The target is a DUF1795 domain-containing protein from Enterobacterales. Its binding site spans a set of strands, an adjoining helix and the surrounding loops, and the binder is a helical miniprotein of 83 residues.

Target sequence: MRYQLNEGIIQLPENWNDETLNAFSAPDKSGLNLVITRQGLPFGTDKDEFLENILTQYREQLPGYTEDEYKTITLAAQNACLLAYHWQSDEGRIDQLAVMLYLNDVLLSFTASSASGMSKKQKETLLGVIQSFNPESTD

Starting binder sequence: SARLRREAVELERQIDAKLAEALRSGTPEARESYRNAQRLIRQLIAFIDNPPEGSDARAILGAGRPFLLIIRLEFQEELRKDQ

At the start, the binder's third helix makes most of the contacts, running from the target loop around E91 to the one around P42. Its second helix and the connecting loop lie along target E19, L21 and A23. All structures and binding effects described here are computed, and none is measured. Every substitution is in the binder, and each variant is built on the running best and compared with it.

## Variant 1: L61→V + G62→A

L61→V + G62→A is expected to raise affinity for the target. Binder residue 61 shifts from target S89 to W87, while the alanine keeps the backbone hydrogen bond to target Q96 and adds contact with I94. Better nonpolar packing is a plausible cause, though neither substitution can be credited alone. Both are carried forward.

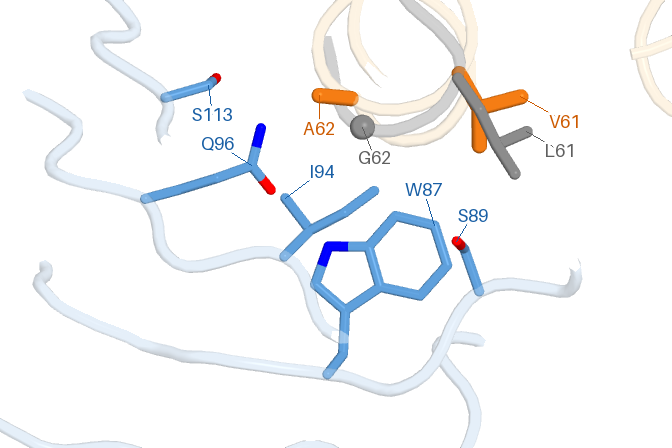
L61→V + G62→A, with old side chains in gray, new ones in orange and target residues, including W87, S89, I94 and Q96, in blue. Here and below, any dashes link polar atoms that lie close in one sampled model; the text goes by what most predictions agree on, which may be fewer bonds.

## Variant 2: F47→L + R58→M

F47→L + R58→M is predicted to destabilize binding. Leucine loses the phenylalanine's contact with target L21. Methionine still lies against the target loops but gives up arginine's hydrogen bonds to the backbone of E91, R93 and A115. Either loss could be responsible, and the pair is dropped.

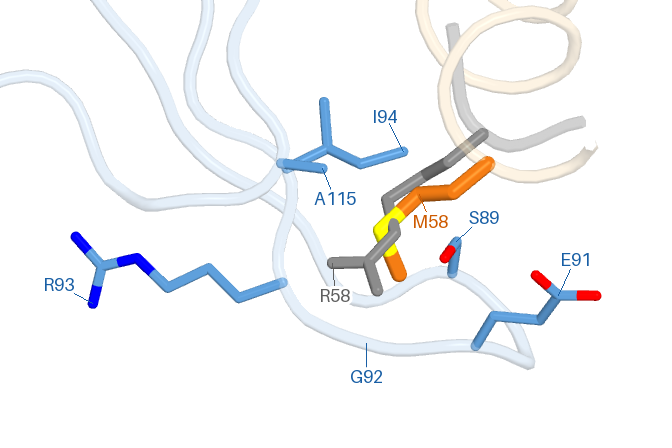
R58→M beside target E91, G92, R93, I94 and A115.

## Variant 3: A62→L + K81→R

A62→L + K81→R is modelled as affinity-reducing. Leucine reaches target E91, but its backbone no longer bonds to Q96, and binder R58 loses its hydrogen bond to target E91. The new arginine retains lysine's bond to the target F43 backbone, so crowding at binder position 62 seems the likelier cause. Neither is kept.

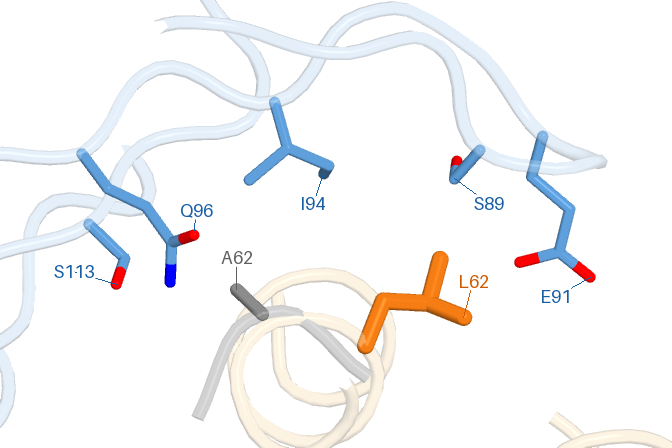
A62→L near target E91, I94 and Q96.

## Variant 4: Q43→K + L73→H

Between the running best and Q43→K + L73→H, the better predicted binder is the running best, by far. Lysine trades a hydrogen bond to the target E19 backbone for a salt bridge with that residue and leaves L21. Histidine hydrogen-bonds to target Q57 but abandons F50 and I54. The new polar contacts apparently fail to make up for lost hydrophobic packing.

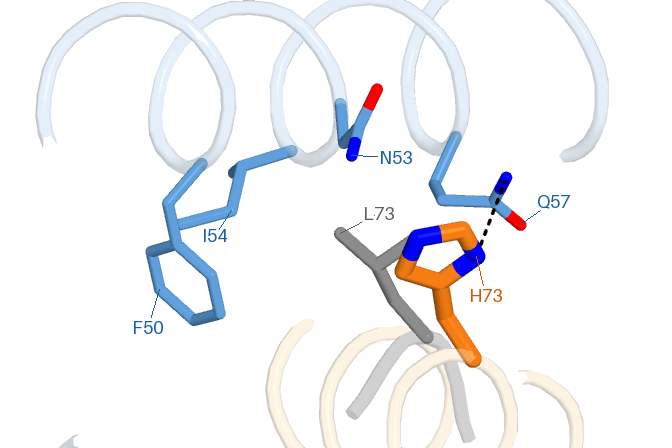
L73→H with target F50, N53, I54 and Q57.

## Variant 5: V61→H

V61→H is expected to lower affinity. Valine rests against target W87, whereas histidine only grazes it, and binder A57 and R58 lose some contacts around the target's E91 loop. The larger, polar ring probably fits this spot poorly. Valine stays.

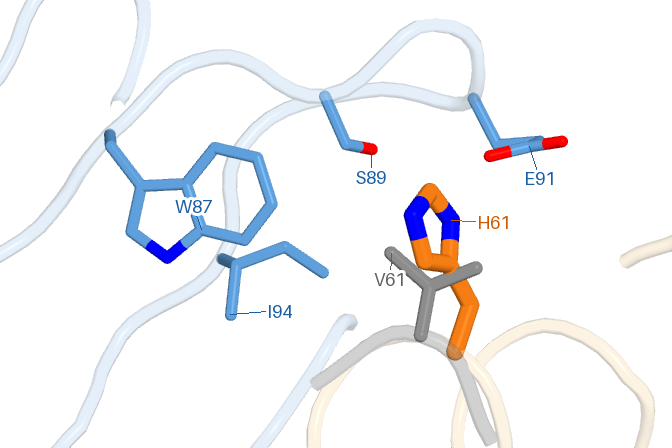
V61→H beside target W87, S89, E91 and I94.

## Variant 6: R58→A + V61→I

R58→A + V61→I is computed to be neutral for binding. Alanine gives up arginine's hydrogen bonds and most of its packing, while isoleucine holds target W87 and adds E91. Either the arginine matters less than its contacts suggest or the isoleucine compensates. The running best is unchanged.

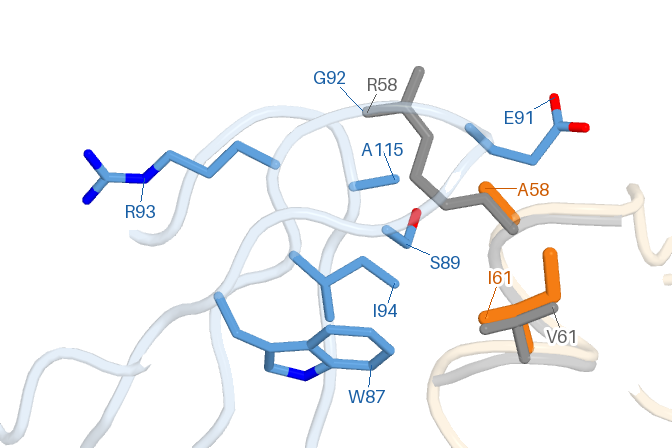
R58→A + V61→I near target W87, E91, I94 and A115.

## Variant 7: S55→F

S55→F is predicted to be affinity-enhancing. Serine in this binder loop has no stable contact with the target, whereas phenylalanine spreads across target A23, F24, S25, N33 and V35. Covering this strand surface with a flat, hydrophobic ring appears to outweigh the lost contact between binder P52 and target A23. The substitution is carried forward.

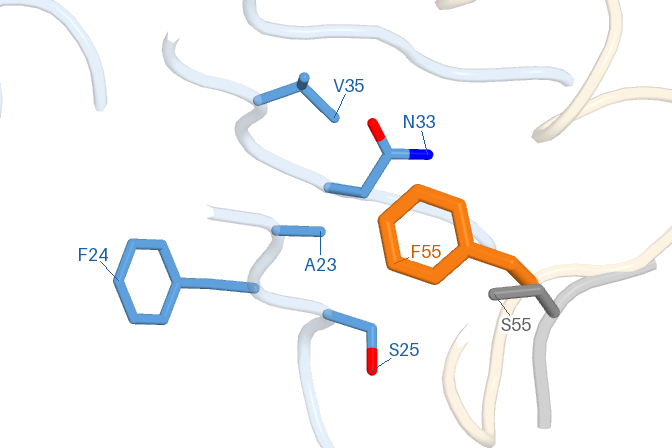
S55→F with target A23, F24, S25, N33 and V35.

## Variant 8: P66→F + L69→Q

Set against P66→F + L69→Q, the running best is expected to bind much more strongly. Phenylalanine extends beyond target Y58 to A98, M100, S109 and T111, but glutamine loses leucine's contacts with target Q57, Q61 and L62. The ring may be too bulky despite its added contacts, or the lost leucine packing may dominate.

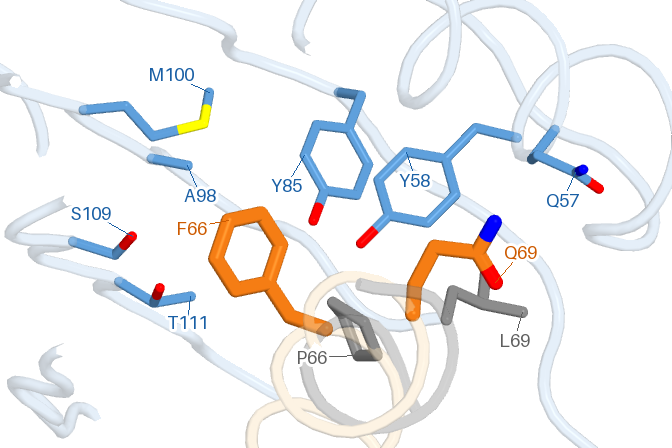
P66→F + L69→Q among target Q57, Y58, A98, M100, S109 and T111.

## Variant 9: S1→N + A62→L

S1→N + A62→L is expected to lower affinity sharply. The binder's first residue has only a marginal contact to lose. Leucine again comes with loss of the backbone hydrogen bond to target Q96, and binder V61 separates from target W87. Together with variant 3, this suggests limited room at binder position 62. The pair is discarded.

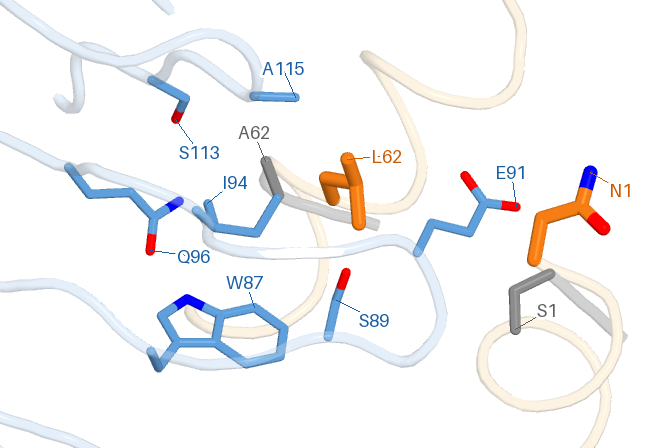
S1→N + A62→L near target W87, E91, I94, Q96 and A115.

## Variant 10: F55→I

F55→I is modelled as destabilizing for binding. Isoleucine retains target A23 but no longer reaches F24, S25, N33 or V35. Hydrophobic character alone seems insufficient, since the branched side chain lacks the ring's breadth. Phenylalanine stays.

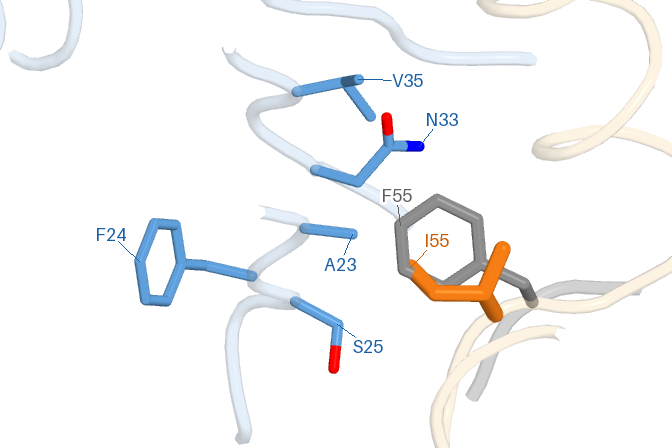
F55→I beside target A23, F24, S25, N33 and V35.

## Variant 11: L73→K

L73→K is predicted to be strongly affinity-reducing. Lysine touches the polar target residues N53 and Q57 and leaves F50 and I54, while binder I70 also loses target F50. This single substitution suggests that the hydrophobic face of the target helix needs a nonpolar partner. Leucine is retained.

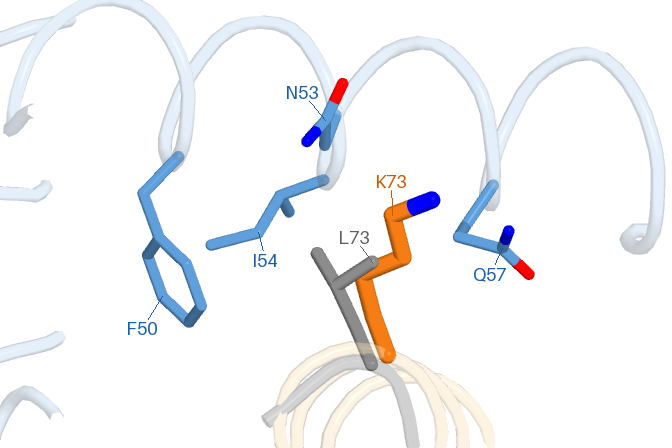
L73→K near target F50, N53, I54 and Q57.

## Variant 12: P52→A + K81→R

Of the running best and P52→A + K81→R, neither is predicted to be the better binder. Proline and alanine both merely brush target A23. Arginine loses lysine's hydrogen bonds to target F43 and T45, while the backbone of binder E53 gains one to target S25. These peripheral bonds may be minor or may offset one another. The pair is not adopted.

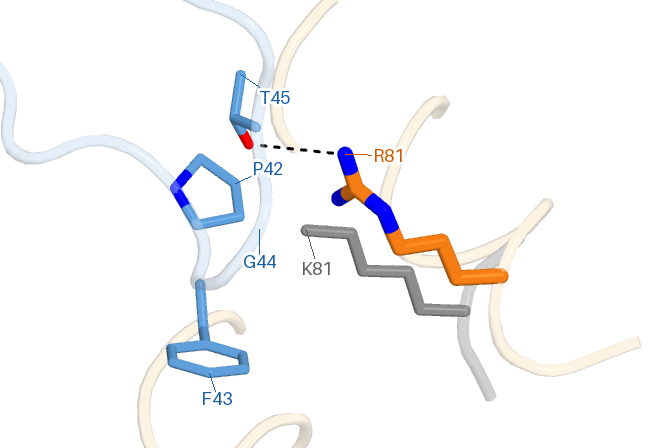
K81→R beside target P42, F43, G44 and T45.

## Variant 13: I70→W + K81→N

I70→W + K81→N is expected to lower affinity greatly. Tryptophan keeps isoleucine's packing partners, adds target M100 and L107 and hydrogen-bonds to Y58, but its backbone bond to Q39 disappears. Asparagine loses the bond to target T45. Because variant 12 tolerates that loss, an oversized residue at binder position 70 is the more probable cause. Neither is kept.

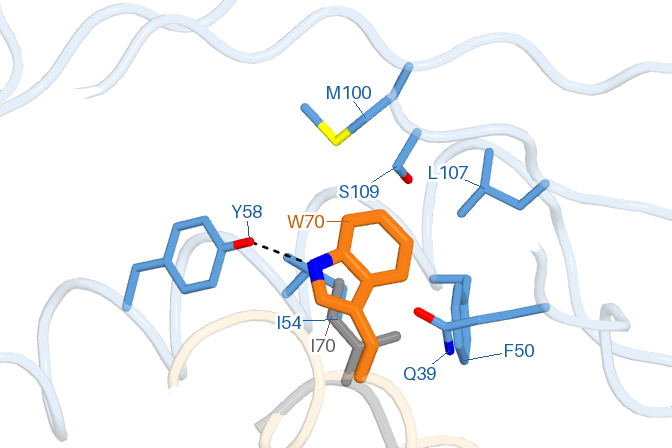
I70→W among target Q39, F50, I54, Y58, M100 and L107.

## Variant 14: L73→F + E77→P

L73→F + E77→P is computed to destabilize binding. Phenylalanine keeps target F50 and N53 but exchanges I54 for Q57. Proline makes no lasting contact and may distort the third helix, consistent with binder K81 losing its bond to target F43. The effects cannot be separated, and both substitutions are dropped.

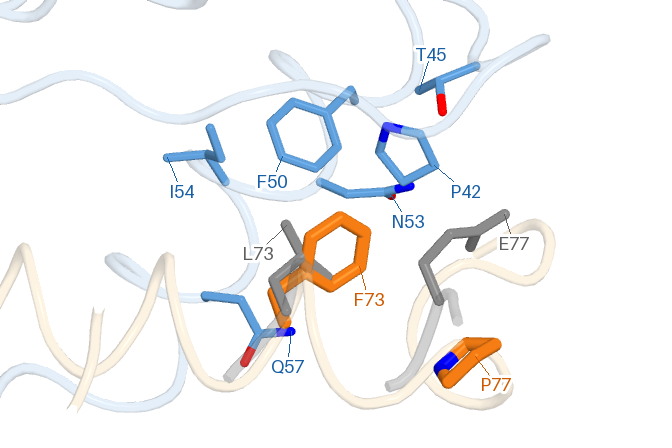
L73→F + E77→P with target P42, T45, F50, N53, I54 and Q57.

## Variant 15: A62→S + R65→S

A62→S + R65→S is modelled as affinity-neutral. Binder S62 preserves alanine's contacts with target I94 and Q96, and binder S65 keeps target W87 while losing target L62. A small polar residue thus seems acceptable at position 62, and the long arginine appears dispensable in this pairing. The running best stands.

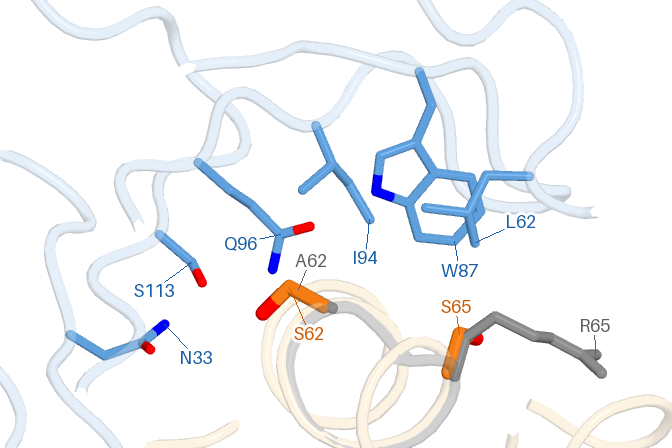
A62→S + R65→S near target L62, W87, I94 and Q96.

## Variant 16: A59→S + L73→I

Neither A59→S + L73→I nor the running best is expected to bind better than the other. Serine adds a hydrogen bond to target N33. Isoleucine maintains leucine's contacts with target F50, N53 and I54 and adds Q57, suggesting that a similar aliphatic side chain serves here. The pair is not carried forward.

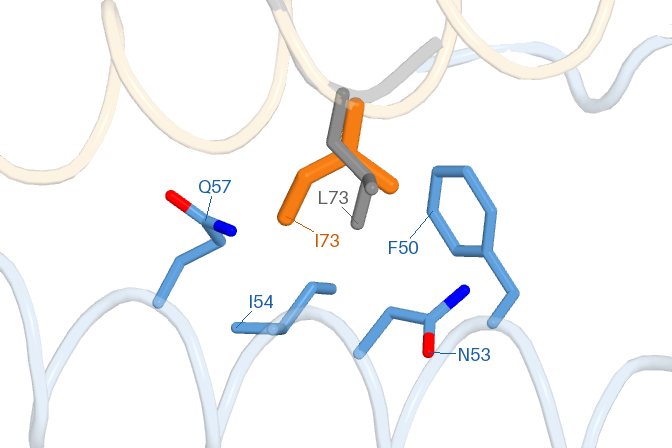
L73→I beside target F50, N53, I54 and Q57.

## Variant 17: A62→G + E78→Q

A62→G + E78→Q is expected to raise affinity. Glycine, the starting residue, gives up target I94 but keeps the backbone bond to Q96. Glutamine settles against target P42, as do binder S33 and K81. Removing a charge may help the binder approach this loop, although glycine could also contribute. Both enter the running best.

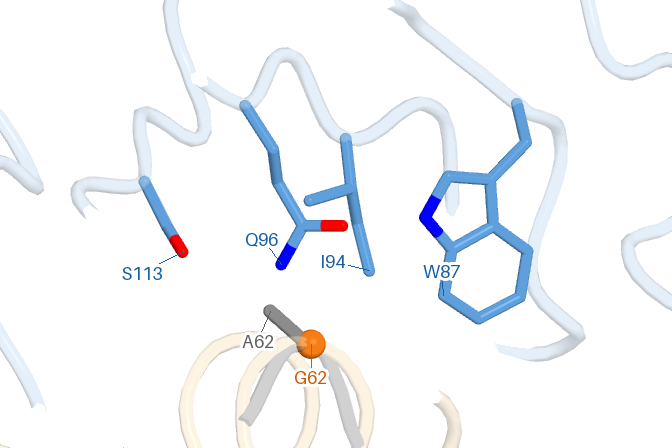
A62→G with target W87, I94, Q96 and S113.

## Variant 18: L40→S

L40→S is predicted to be neutral for binding. Leucine lies against target Q39, whereas serine only skims R38 and Q39. Binder F67 gains contact with target Q39 as a few other contacts come and go, so the leucine appears inessential. The running best is unchanged.

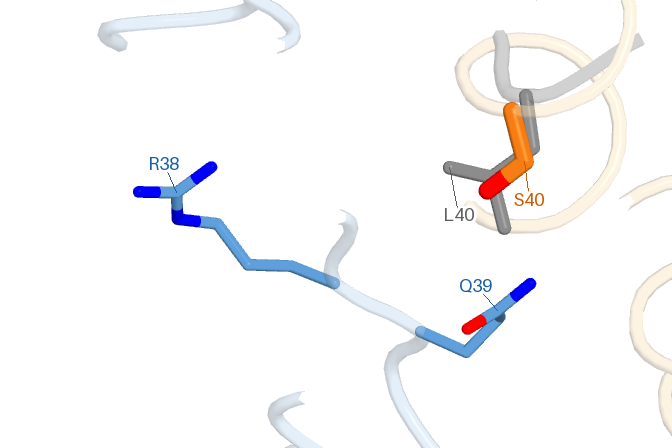
L40→S beside target R38 and Q39.

## Variant 19: L40→S + E74→A

L40→S + E74→A is computed to be affinity-enhancing. Serine now hydrogen-bonds to target Q39 and the R38 backbone, while alanine keeps target Q39 and F50 and releases P42. Since L40→S alone is neutral, the gain appears to depend on E74→A, by itself or with the serine. Removing the charged glutamate may ease crowding around target Q39. Both are kept.

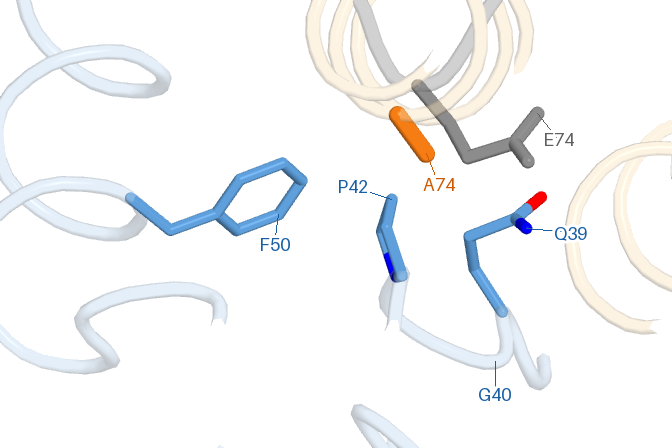
E74→A near target Q39, G40, P42 and F50.

## Overall best design

Variant 19 is the overall best and is predicted to bind far better than the start, with a confidently modelled interface. It carries L40→S + S55→F + L61→V + E74→A + E78→Q, with position 62 back at glycine.

Final binder sequence: SARLRREAVELERQIDAKLAEALRSGTPEARESYRNAQRSIRQLIAFIDNPPEGFDARAIVGAGRPFLLIIRLAFQEQLRKDQ

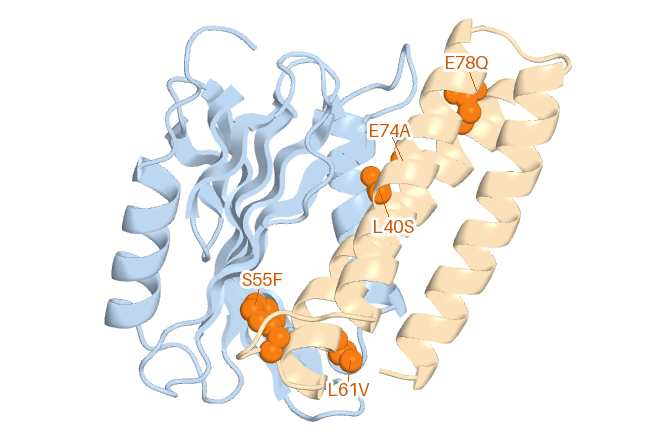
The whole final complex, with the target in pale blue, the binder in pale orange and side chains that differ from the start as orange spheres.

## What the predictions favor

The predictions favor a binder whose third helix presents moderately sized nonpolar side chains to the target helix. Binder P66, L69, I70 and L73 cover target F50, I54 and Y58, with leucine or isoleucine suiting position 73. In the preceding binder loop, an aromatic ring at position 55 is preferred for covering the strands around target A23 and V35.

Around this core, binder position 61 favors valine, or perhaps isoleucine, against target W87, and position 62 a small residue that preserves the backbone bond to target Q96. Near target Q39 and P42, the preferred binder residues are uncharged: serine at 40 paired with alanine at 74, and glutamine at 78. Binder R58, R65 and K81 can each be replaced without predicted loss in at least one pairing.

The clearest things to avoid in the binder are lysine at 73, histidine at 61 and loss of the ring at 55. Paired substitutions also argue, less directly, against leucine at 62, large rings at 66, 70 or 73, glutamine at 69, proline at 77 and shortening F47. Added contacts alone do not ensure better predicted binding, which seems to depend more on side chains that match the size and polarity of the surface they meet.